The binder covers a mostly helical surface of a STAS domain-containing protein, where leucines lie among charged and small polar side chains, together with adjoining loop and strand residues. It is an antibody Fv with a heavy chain (HC) and a light chain (LC). All structures and changes in binding here are computed, not measured.

Target: MPSHENASAGSSADDSLVVARRHIDGVTVLTVTGEVDLLTVADFTAALGSVPPGPLALDLTGVTFLDSSGINAILRASGKVEAAGDRLLVIADIADETDTVGRPLRLSGADELLTFAPSVTAALARLR

Starting Fv: VH: EVQLQQSGAELVKPGASVKLSCTSSGFTSDIVVYQWVKQRPEEGLEWIGRILVLVGLTKYDPKFQGKATITVDTSSNTAYLQLNSLTSEDTALYYCTRRDINGGPAYDYWGQGTLVTVSA VL: DIQMTQSPASLSASVGETVTITCRASGNIPYSVSWFQQKQGKSPQLLVYSGSFLTDGVPSRFSGSGSGTQYSLKINSLQPEDFGTYYCQHSDYDTSTFGGGTKLEIK

Here is the predicted structure of the unmutated complex.
Amino acid sequence: MPSHENASAGSSADDSLVVARRHIDGVTVLTVTGEVDLLTVADFTAALGSVPPGPLALDLTGVTFLDSSGINAILRASGKVEAAGDRLLVIADIADETDTVGRPLRLSGADELLTFAPSVTAALARLR
Amino acid sequence: EVQLQQSGAELVKPGASVKLSCTSSGFTSDIVVYQWVKQRPEEGLEWIGRILVLVGLTKYDPKFQGKATITVDTSSNTAYLQLNSLTSEDTALYYCTRRDINGGPAYDYWGQGTLVTVSA
Amino acid sequence: DIQMTQSPASLSASVGETVTITCRASGNIPYSVSWFQQKQGKSPQLLVYSGSFLTDGVPSRFSGSGSGTQYSLKINSLQPEDFGTYYCQHSDYDTSTFGGGTKLEIK
């Protein structure tokens, strides 16, 4: 087999996952880029846990891989936000059955426990 | 193999309360949702509510707000449905169902149903 | 609050026929529709979830489809064990609603 750009023995710490946080009109926006898996889920969970109280828009459009550990983290975060009386919206392409985020969410049935928006702009319109 | 065993039939008087149980056996899952579903004789299914076990968060159909309370005891893997202020409208078969979310294909388990009969 | 209007309420068909059952939502919903089969005297069983995903062990002659406000369950080449009552269910974070049901009877 030829060499691949994915030849590293695993993700280097932090290099395969980037989480950016912004505050817009009272809403926290987390933008997640890269892979969410057993190697990165601790960092992902920490980023979710660092969010101040209030509504949360979780932008997963830049995620290239999502496994069960990531799905668990998203559902835990959603449950915490909702238990505090706020709302979490996930930005992901739920319509495309081949999408790297939408497909695992739908296949697992986790989508039935989450609320989606098509874009950050749409999420902000609902959350403010 | 997960199985849901529901408590036995109840014959109760109007105005009373009843607490139904639903015990899971078999494998545990990372994310478990219990739901309760009502079915009156010869009628369709009505969603009562659910509990997301992970965080203990409940949601109810508005028709069952104040009527139903869903709880879970994680140490015994048992979900409960309490029904208050019973009337003849509450005479029905009550199903417990559990959905497991584990990152692969979802699994859905149903109990056998518990018949509640409310009569004077 | 999303209402689900299921049609038809009853349907007669012969073994080998193909049938389609439809649920219409009162507003747009994003693929969060499940389909259940209930045989007389038995608990419901999940066939399809999240619009189109088959539960393990469900024959491939069952398929779910739809988007927006309109969702369907198609049963190709009906078998004797397929007769019973079918329900759609919409679920989201806040609530869940069953359709009124479709009784599928042998012709």

Numbering is sequential along each chain, and residues without an HC or LC label belong to the target. Each design is made from, and compared with, the best one so far, called the parent sequence.

Design 1 is LC D94E, which the modeled complex suggests leaves binding about unchanged. The CDR-L3 aspartate forms a salt bridge with target R87. The longer glutamate finds no stable partner, while LC Y93 gains contact with T115, so the bridge seems dispensable or compensated. The parent sequence stays.

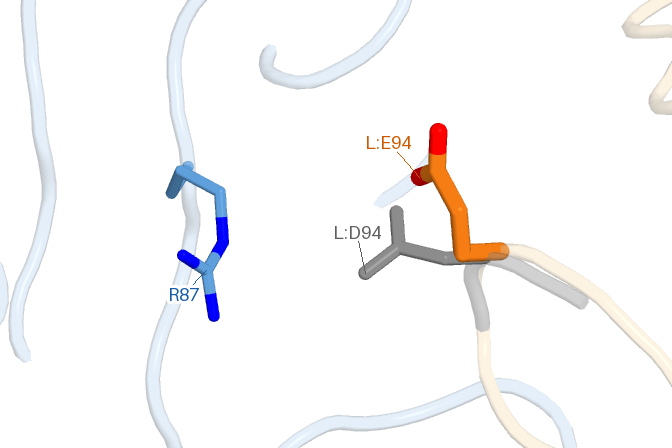
LC D94E beside target R87, with the old side chain in gray, the new in orange and the target in blue. Only one of the repeated predictions is pictured each time, with dashes for its possible hydrogen bonds; a bond that most other predictions lack is treated as absent in the text.

With HC G103S, design 2 is expected to roughly match the parent sequence. This CDR-H3 glycine only grazes target S68, I71 and S108. Serine settles against S68, apparently too small a gain to matter, and is not kept.

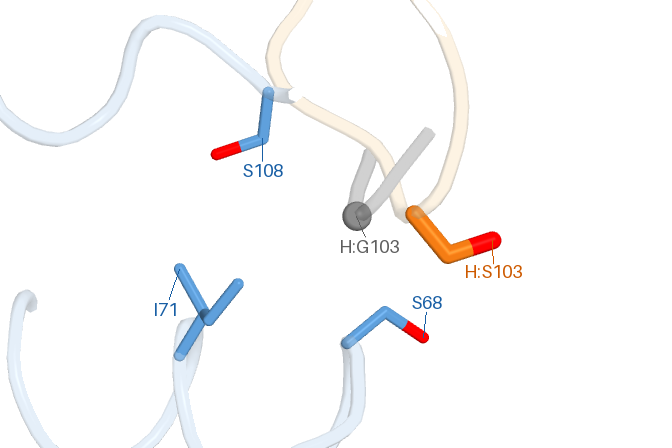
HC G103S with target S68, I71 and S108.

Swap in HC D100F and design 3 ends up a weaker predicted binder. The CDR-H3 aspartate brushes target S108, whereas phenylalanine holds no contact, and the hydrogen bond from LC S52 to E97 disappears. The aspartate, which stays, may help shape the loop.

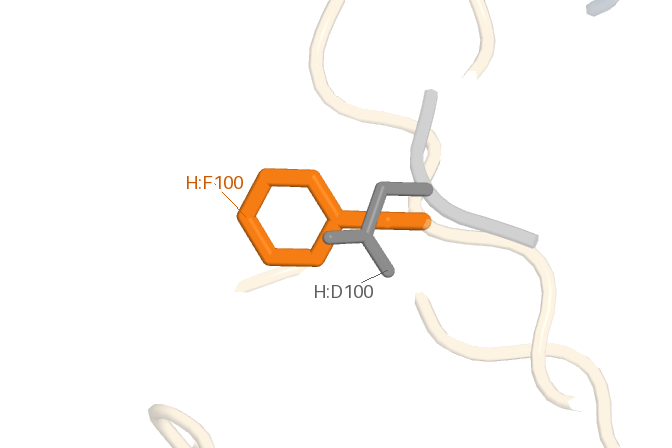
HC D100F, with no target residue near enough to draw.

Relative to the parent sequence, HC G104D + LC S91E greatly weakens the modeled association in design 4. HC position 104 skims target L107 and S108 before and after. In CDR-L3, however, glutamate replaces a neutral serine against target E112, and HC I31 also loses N72. Repulsion between the carboxylates is a plausible cause, though neither substitution is tested alone. Both are dropped.

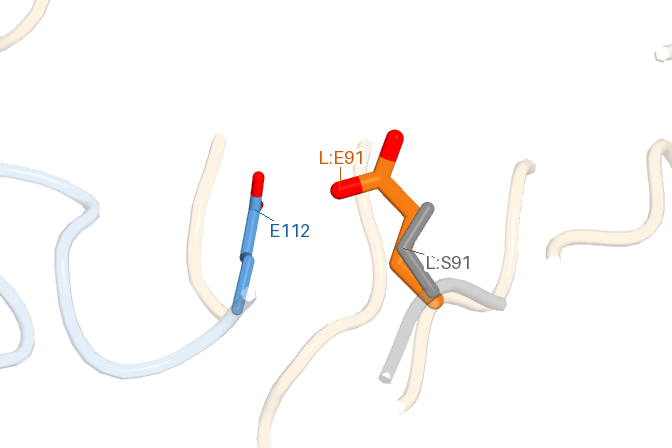
LC S91E next to target E112.

Bearing HC V33A + HC L52G + HC P105A, design 5 is predicted to bind far less strongly. In the parent sequence, which stands, HC V33 rests on target L113, HC L52 lies at its edge and HC P105 grazes L107. The variant cannot be placed reliably on the target, so its contacts are unknown. Trimming these side chains may remove both hydrophobic cover and loop support.

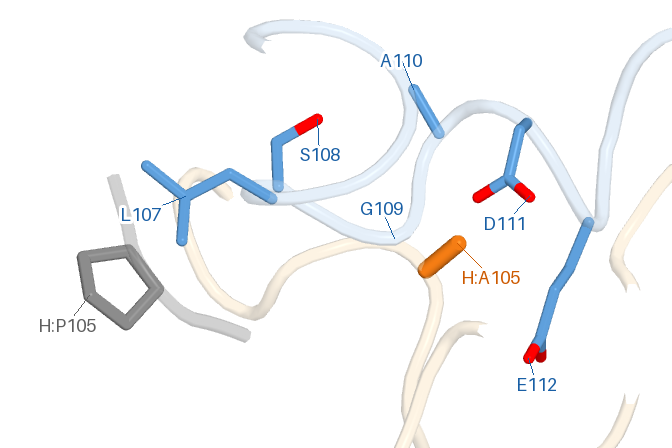
HC P105A, overlaid on the parent pose, with target L107 through E112.

Design 6 is LC S91L, and the model suggests essentially no change in binding. Leucine lies against target E112 as serine does. LC S34 loses its hydrogen bond to E112 while LC F53 gains contact with R103, possibly an even trade. Serine stays.

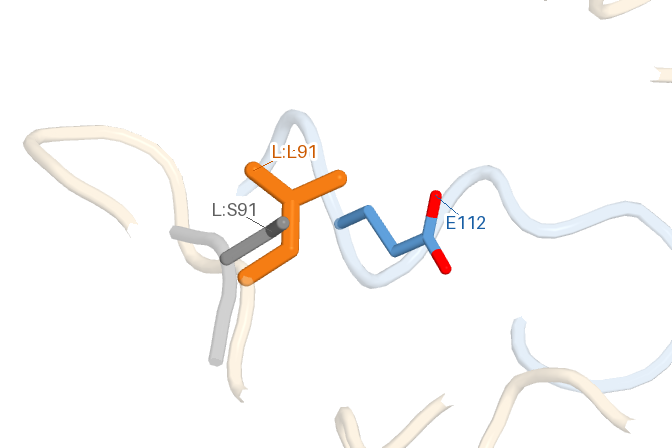
LC S91L next to target E112.

If HC A106S + LC S34T + LC F53L goes in, as design 7, the parent sequence is expected to be about equaled. HC position 106 loses its backbone hydrogen bond to target L107, LC T34 no longer bonds to E112, and LC L53 touches R106 but gives up L107. New contact between HC N102 and S68 may offset some of this. None is carried forward.

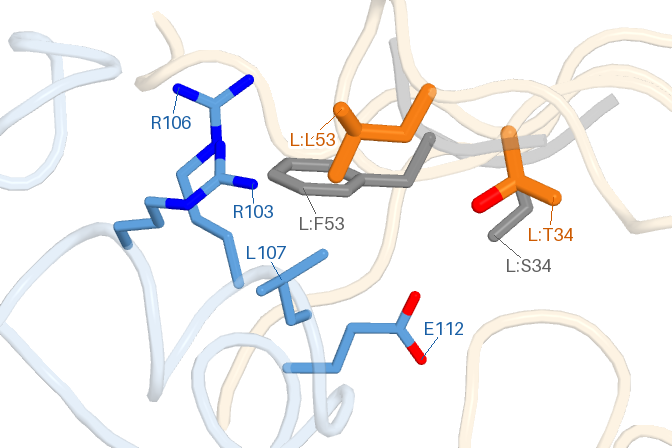
LC F53L and LC S34T with target R103, R106, L107 and E112.

Swap in HC G103L and design 8 comes out a stronger predicted binder. Glycine's glancing contacts with target S68, I71 and S108 give way to a leucine with no consistent partner. LC S50 shifts a hydrogen bond from the backbone of R106 to its side chain and loses D111, while LC S34 loses its bond to E112. These contacts do not explain the gain. This becomes the parent sequence.

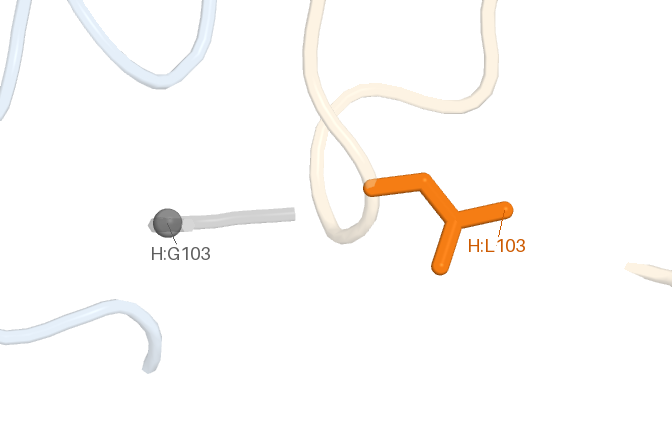
HC G103L, with the earlier binder overlaid on the new pose and no target residue near enough to draw.

Against the new parent sequence, LC F53E + LC Y93T weakens the computed association in design 9. In CDR-L2, glutamate keeps target L107 and pairs with R103, but leaves R106 and approaches the acidic E97. In CDR-L3, tyrosine spans E82, L113 and L114, while threonine retains only L114 and a hydrogen bond to the L113 backbone. Lost aromatic surface and repulsion may outweigh the gains, which include an HC K59 salt bridge to E82. The pair is discarded.

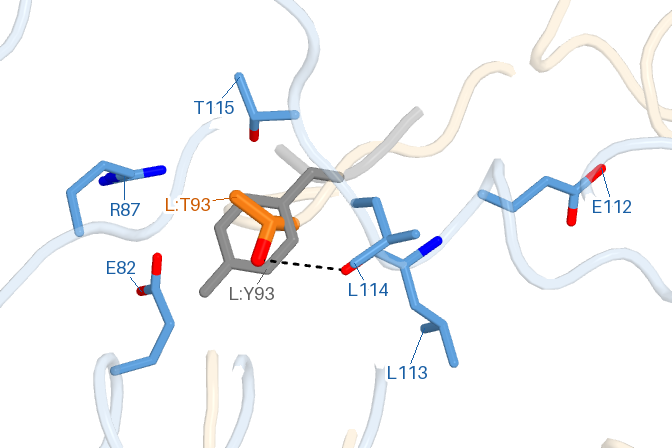
LC Y93T with target E82, R87 and E112 through T115.

Carrying HC I31V + HC N102T + HC P105L, design 10 is predicted to bind less strongly. The shorter CDR-H1 valine keeps target L75 but loses N72 and R76. HC T102 lacks the asparagine's hydrogen bond to N72, and HC L105 only skims S108, where proline sits snugly. Together these probably loosen the hold on the helices, and the parent sequence stays.

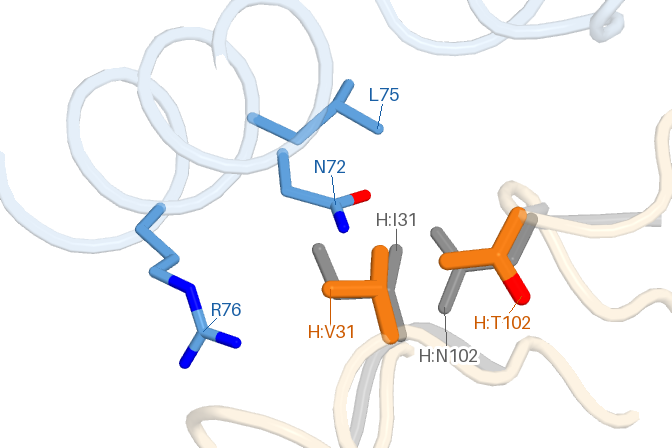
HC I31V and HC N102T with target N72, L75 and R76.

Design 11 is LC F53Y + LC S91F, which the modeled complex suggests loosens binding. Both positions keep their partners, target R106 and L107 for the first and E112 for the second. Polar contacts rearrange nearby, HC R50 leaves L113, and LC Y93 loses its backbone bond to E112. The added bulk may displace neighbors, and neither substitution is kept.

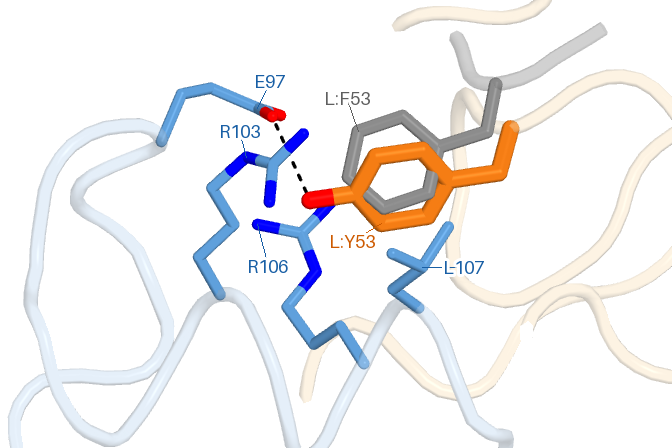
LC F53Y with target E97, R103, R106 and L107.

With HC N102S + HC P105G, design 12 is expected to outperform the parent sequence. HC position 102 trades its hydrogen bond to target N72 for a backbone-to-backbone bond with S108. Glycine gives up proline's contact with S108, HC I101 moves from L75 onto S108, and HC K59 pairs with E82. Removing the rigid proline may let CDR-H3 resettle, although the two effects are not separated. Both are carried forward.

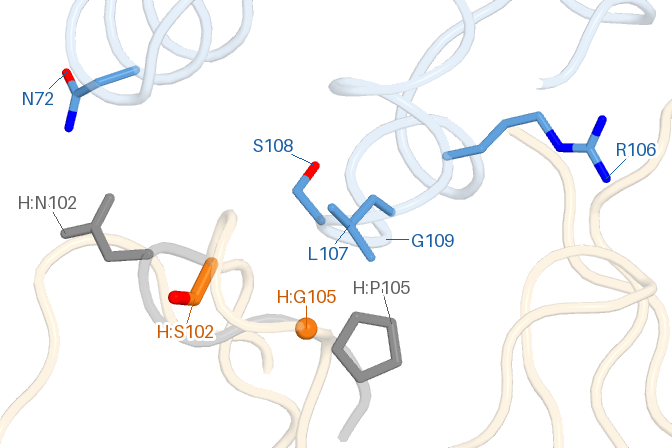
HC N102S and HC P105G with target N72 and R106 through G109.

Swap in LC S91H and design 13 is predicted to bind much like the parent sequence. Histidine sits against target E112 as serine does, with no other contact changing. The site seems to accept moderate bulk without rewarding it, and serine stays.

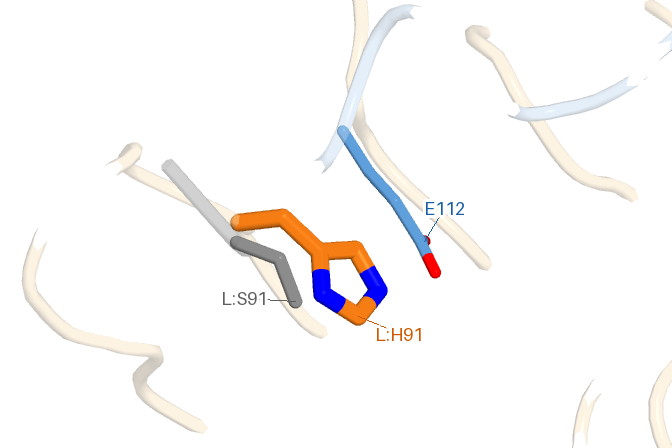
LC S91H next to target E112.

Relative to the parent sequence, HC R50Q + LC S50G weakens the predicted association in design 14. The CDR-H2 glutamine scarcely reaches target L113, which the longer arginine covers. The CDR-L2 glycine keeps a backbone hydrogen bond to R106 but has no side chain to rest on it or bond to D111. Either loss could matter, and both substitutions are dropped.

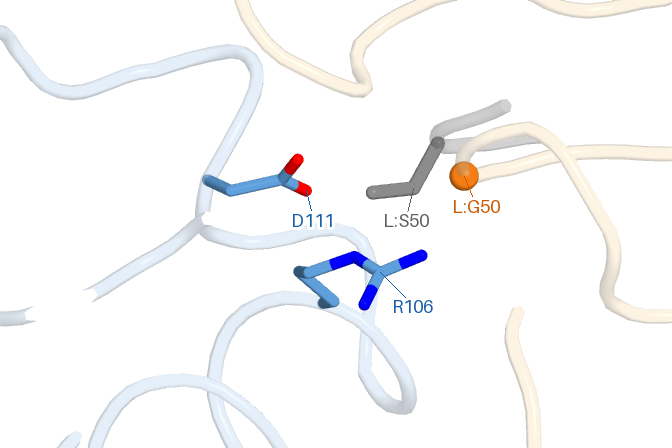
LC S50G with target R106 and D111.

Bearing HC A106L + LC P30L + LC Y93F, design 15 binds more strongly in the model. Where alanine is only loosely engaged, HC L106 lies on target G109 and bonds backbone to backbone with L107. LC L30 reaches F116 from CDR-L1, where proline has no lasting contact. LC F93 keeps E82, L113 and L114 and adds R87. Broader nonpolar contact plausibly outweighs the approach of HC K59 to the like-charged R87. All three are kept.

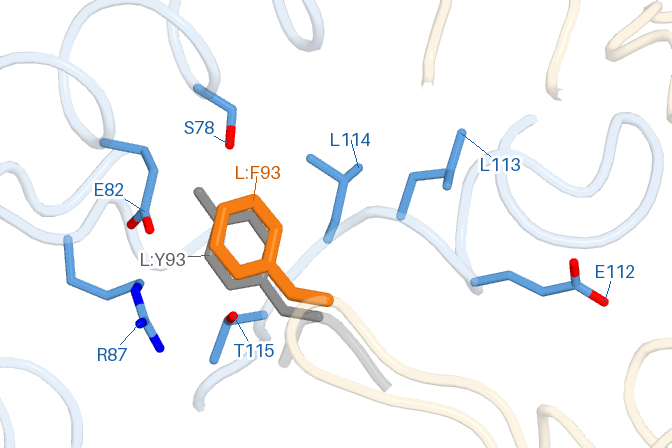
LC Y93F with target residues including E82, R87, L113 and L114.

Design 15 is the best overall and is predicted to bind far better than the start, with a confidently modeled interface. It carries HC N102S + HC G103L + HC P105G + HC A106L + LC P30L + LC Y93F.

Final Fv: VH: EVQLQQSGAELVKPGASVKLSCTSSGFTSDIVVYQWVKQRPEEGLEWIGRILVLVGLTKYDPKFQGKATITVDTSSNTAYLQLNSLTSEDTALYYCTRRDISLGGLYDYWGQGTLVTVSA VL: DIQMTQSPASLSASVGETVTITCRASGNILYSVSWFQQKQGKSPQLLVYSGSFLTDGVPSRFSGSGSGTQYSLKINSLQPEDFGTYYCQHSDFDTSTFGGGTKLEIK

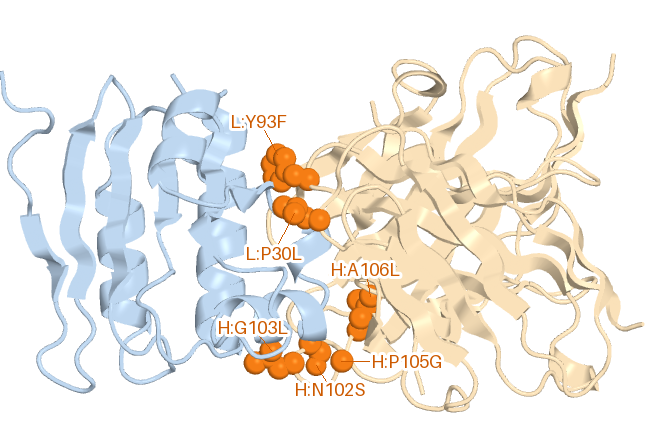
The final complex, with the target pale blue, the binder pale orange and side chains that differ from the start as orange spheres.

The predictions favor a binder centered on target R106 through L114. Hydrophobic or long side chains at HC V33, HC R50 and HC I101 cover L113, while the aromatic LC Y49 and LC F53 cover L107. The acidic D111 and E112 take hydrogen bonds from LC S50 and LC S34, respectively, and HC R99 supplies a positive charge for E112.

In CDR-H3, they favor leucine at HC 103, the only gain isolated to one substitution, which in the final complex lies on target D67, S68, I71 and P104. Serine and glycine at HC 102 and 105 are favored as a pair, and leucines at HC 106 and LC 30 as a group with phenylalanine at LC 93.

They disfavor phenylalanine in place of HC D100. On the less direct evidence of combined substitutions, they also argue against acids facing target E112 or E97, losing the ring at LC 93, and shortening the side chains that meet L113, D111 or the N72 to R76 helix.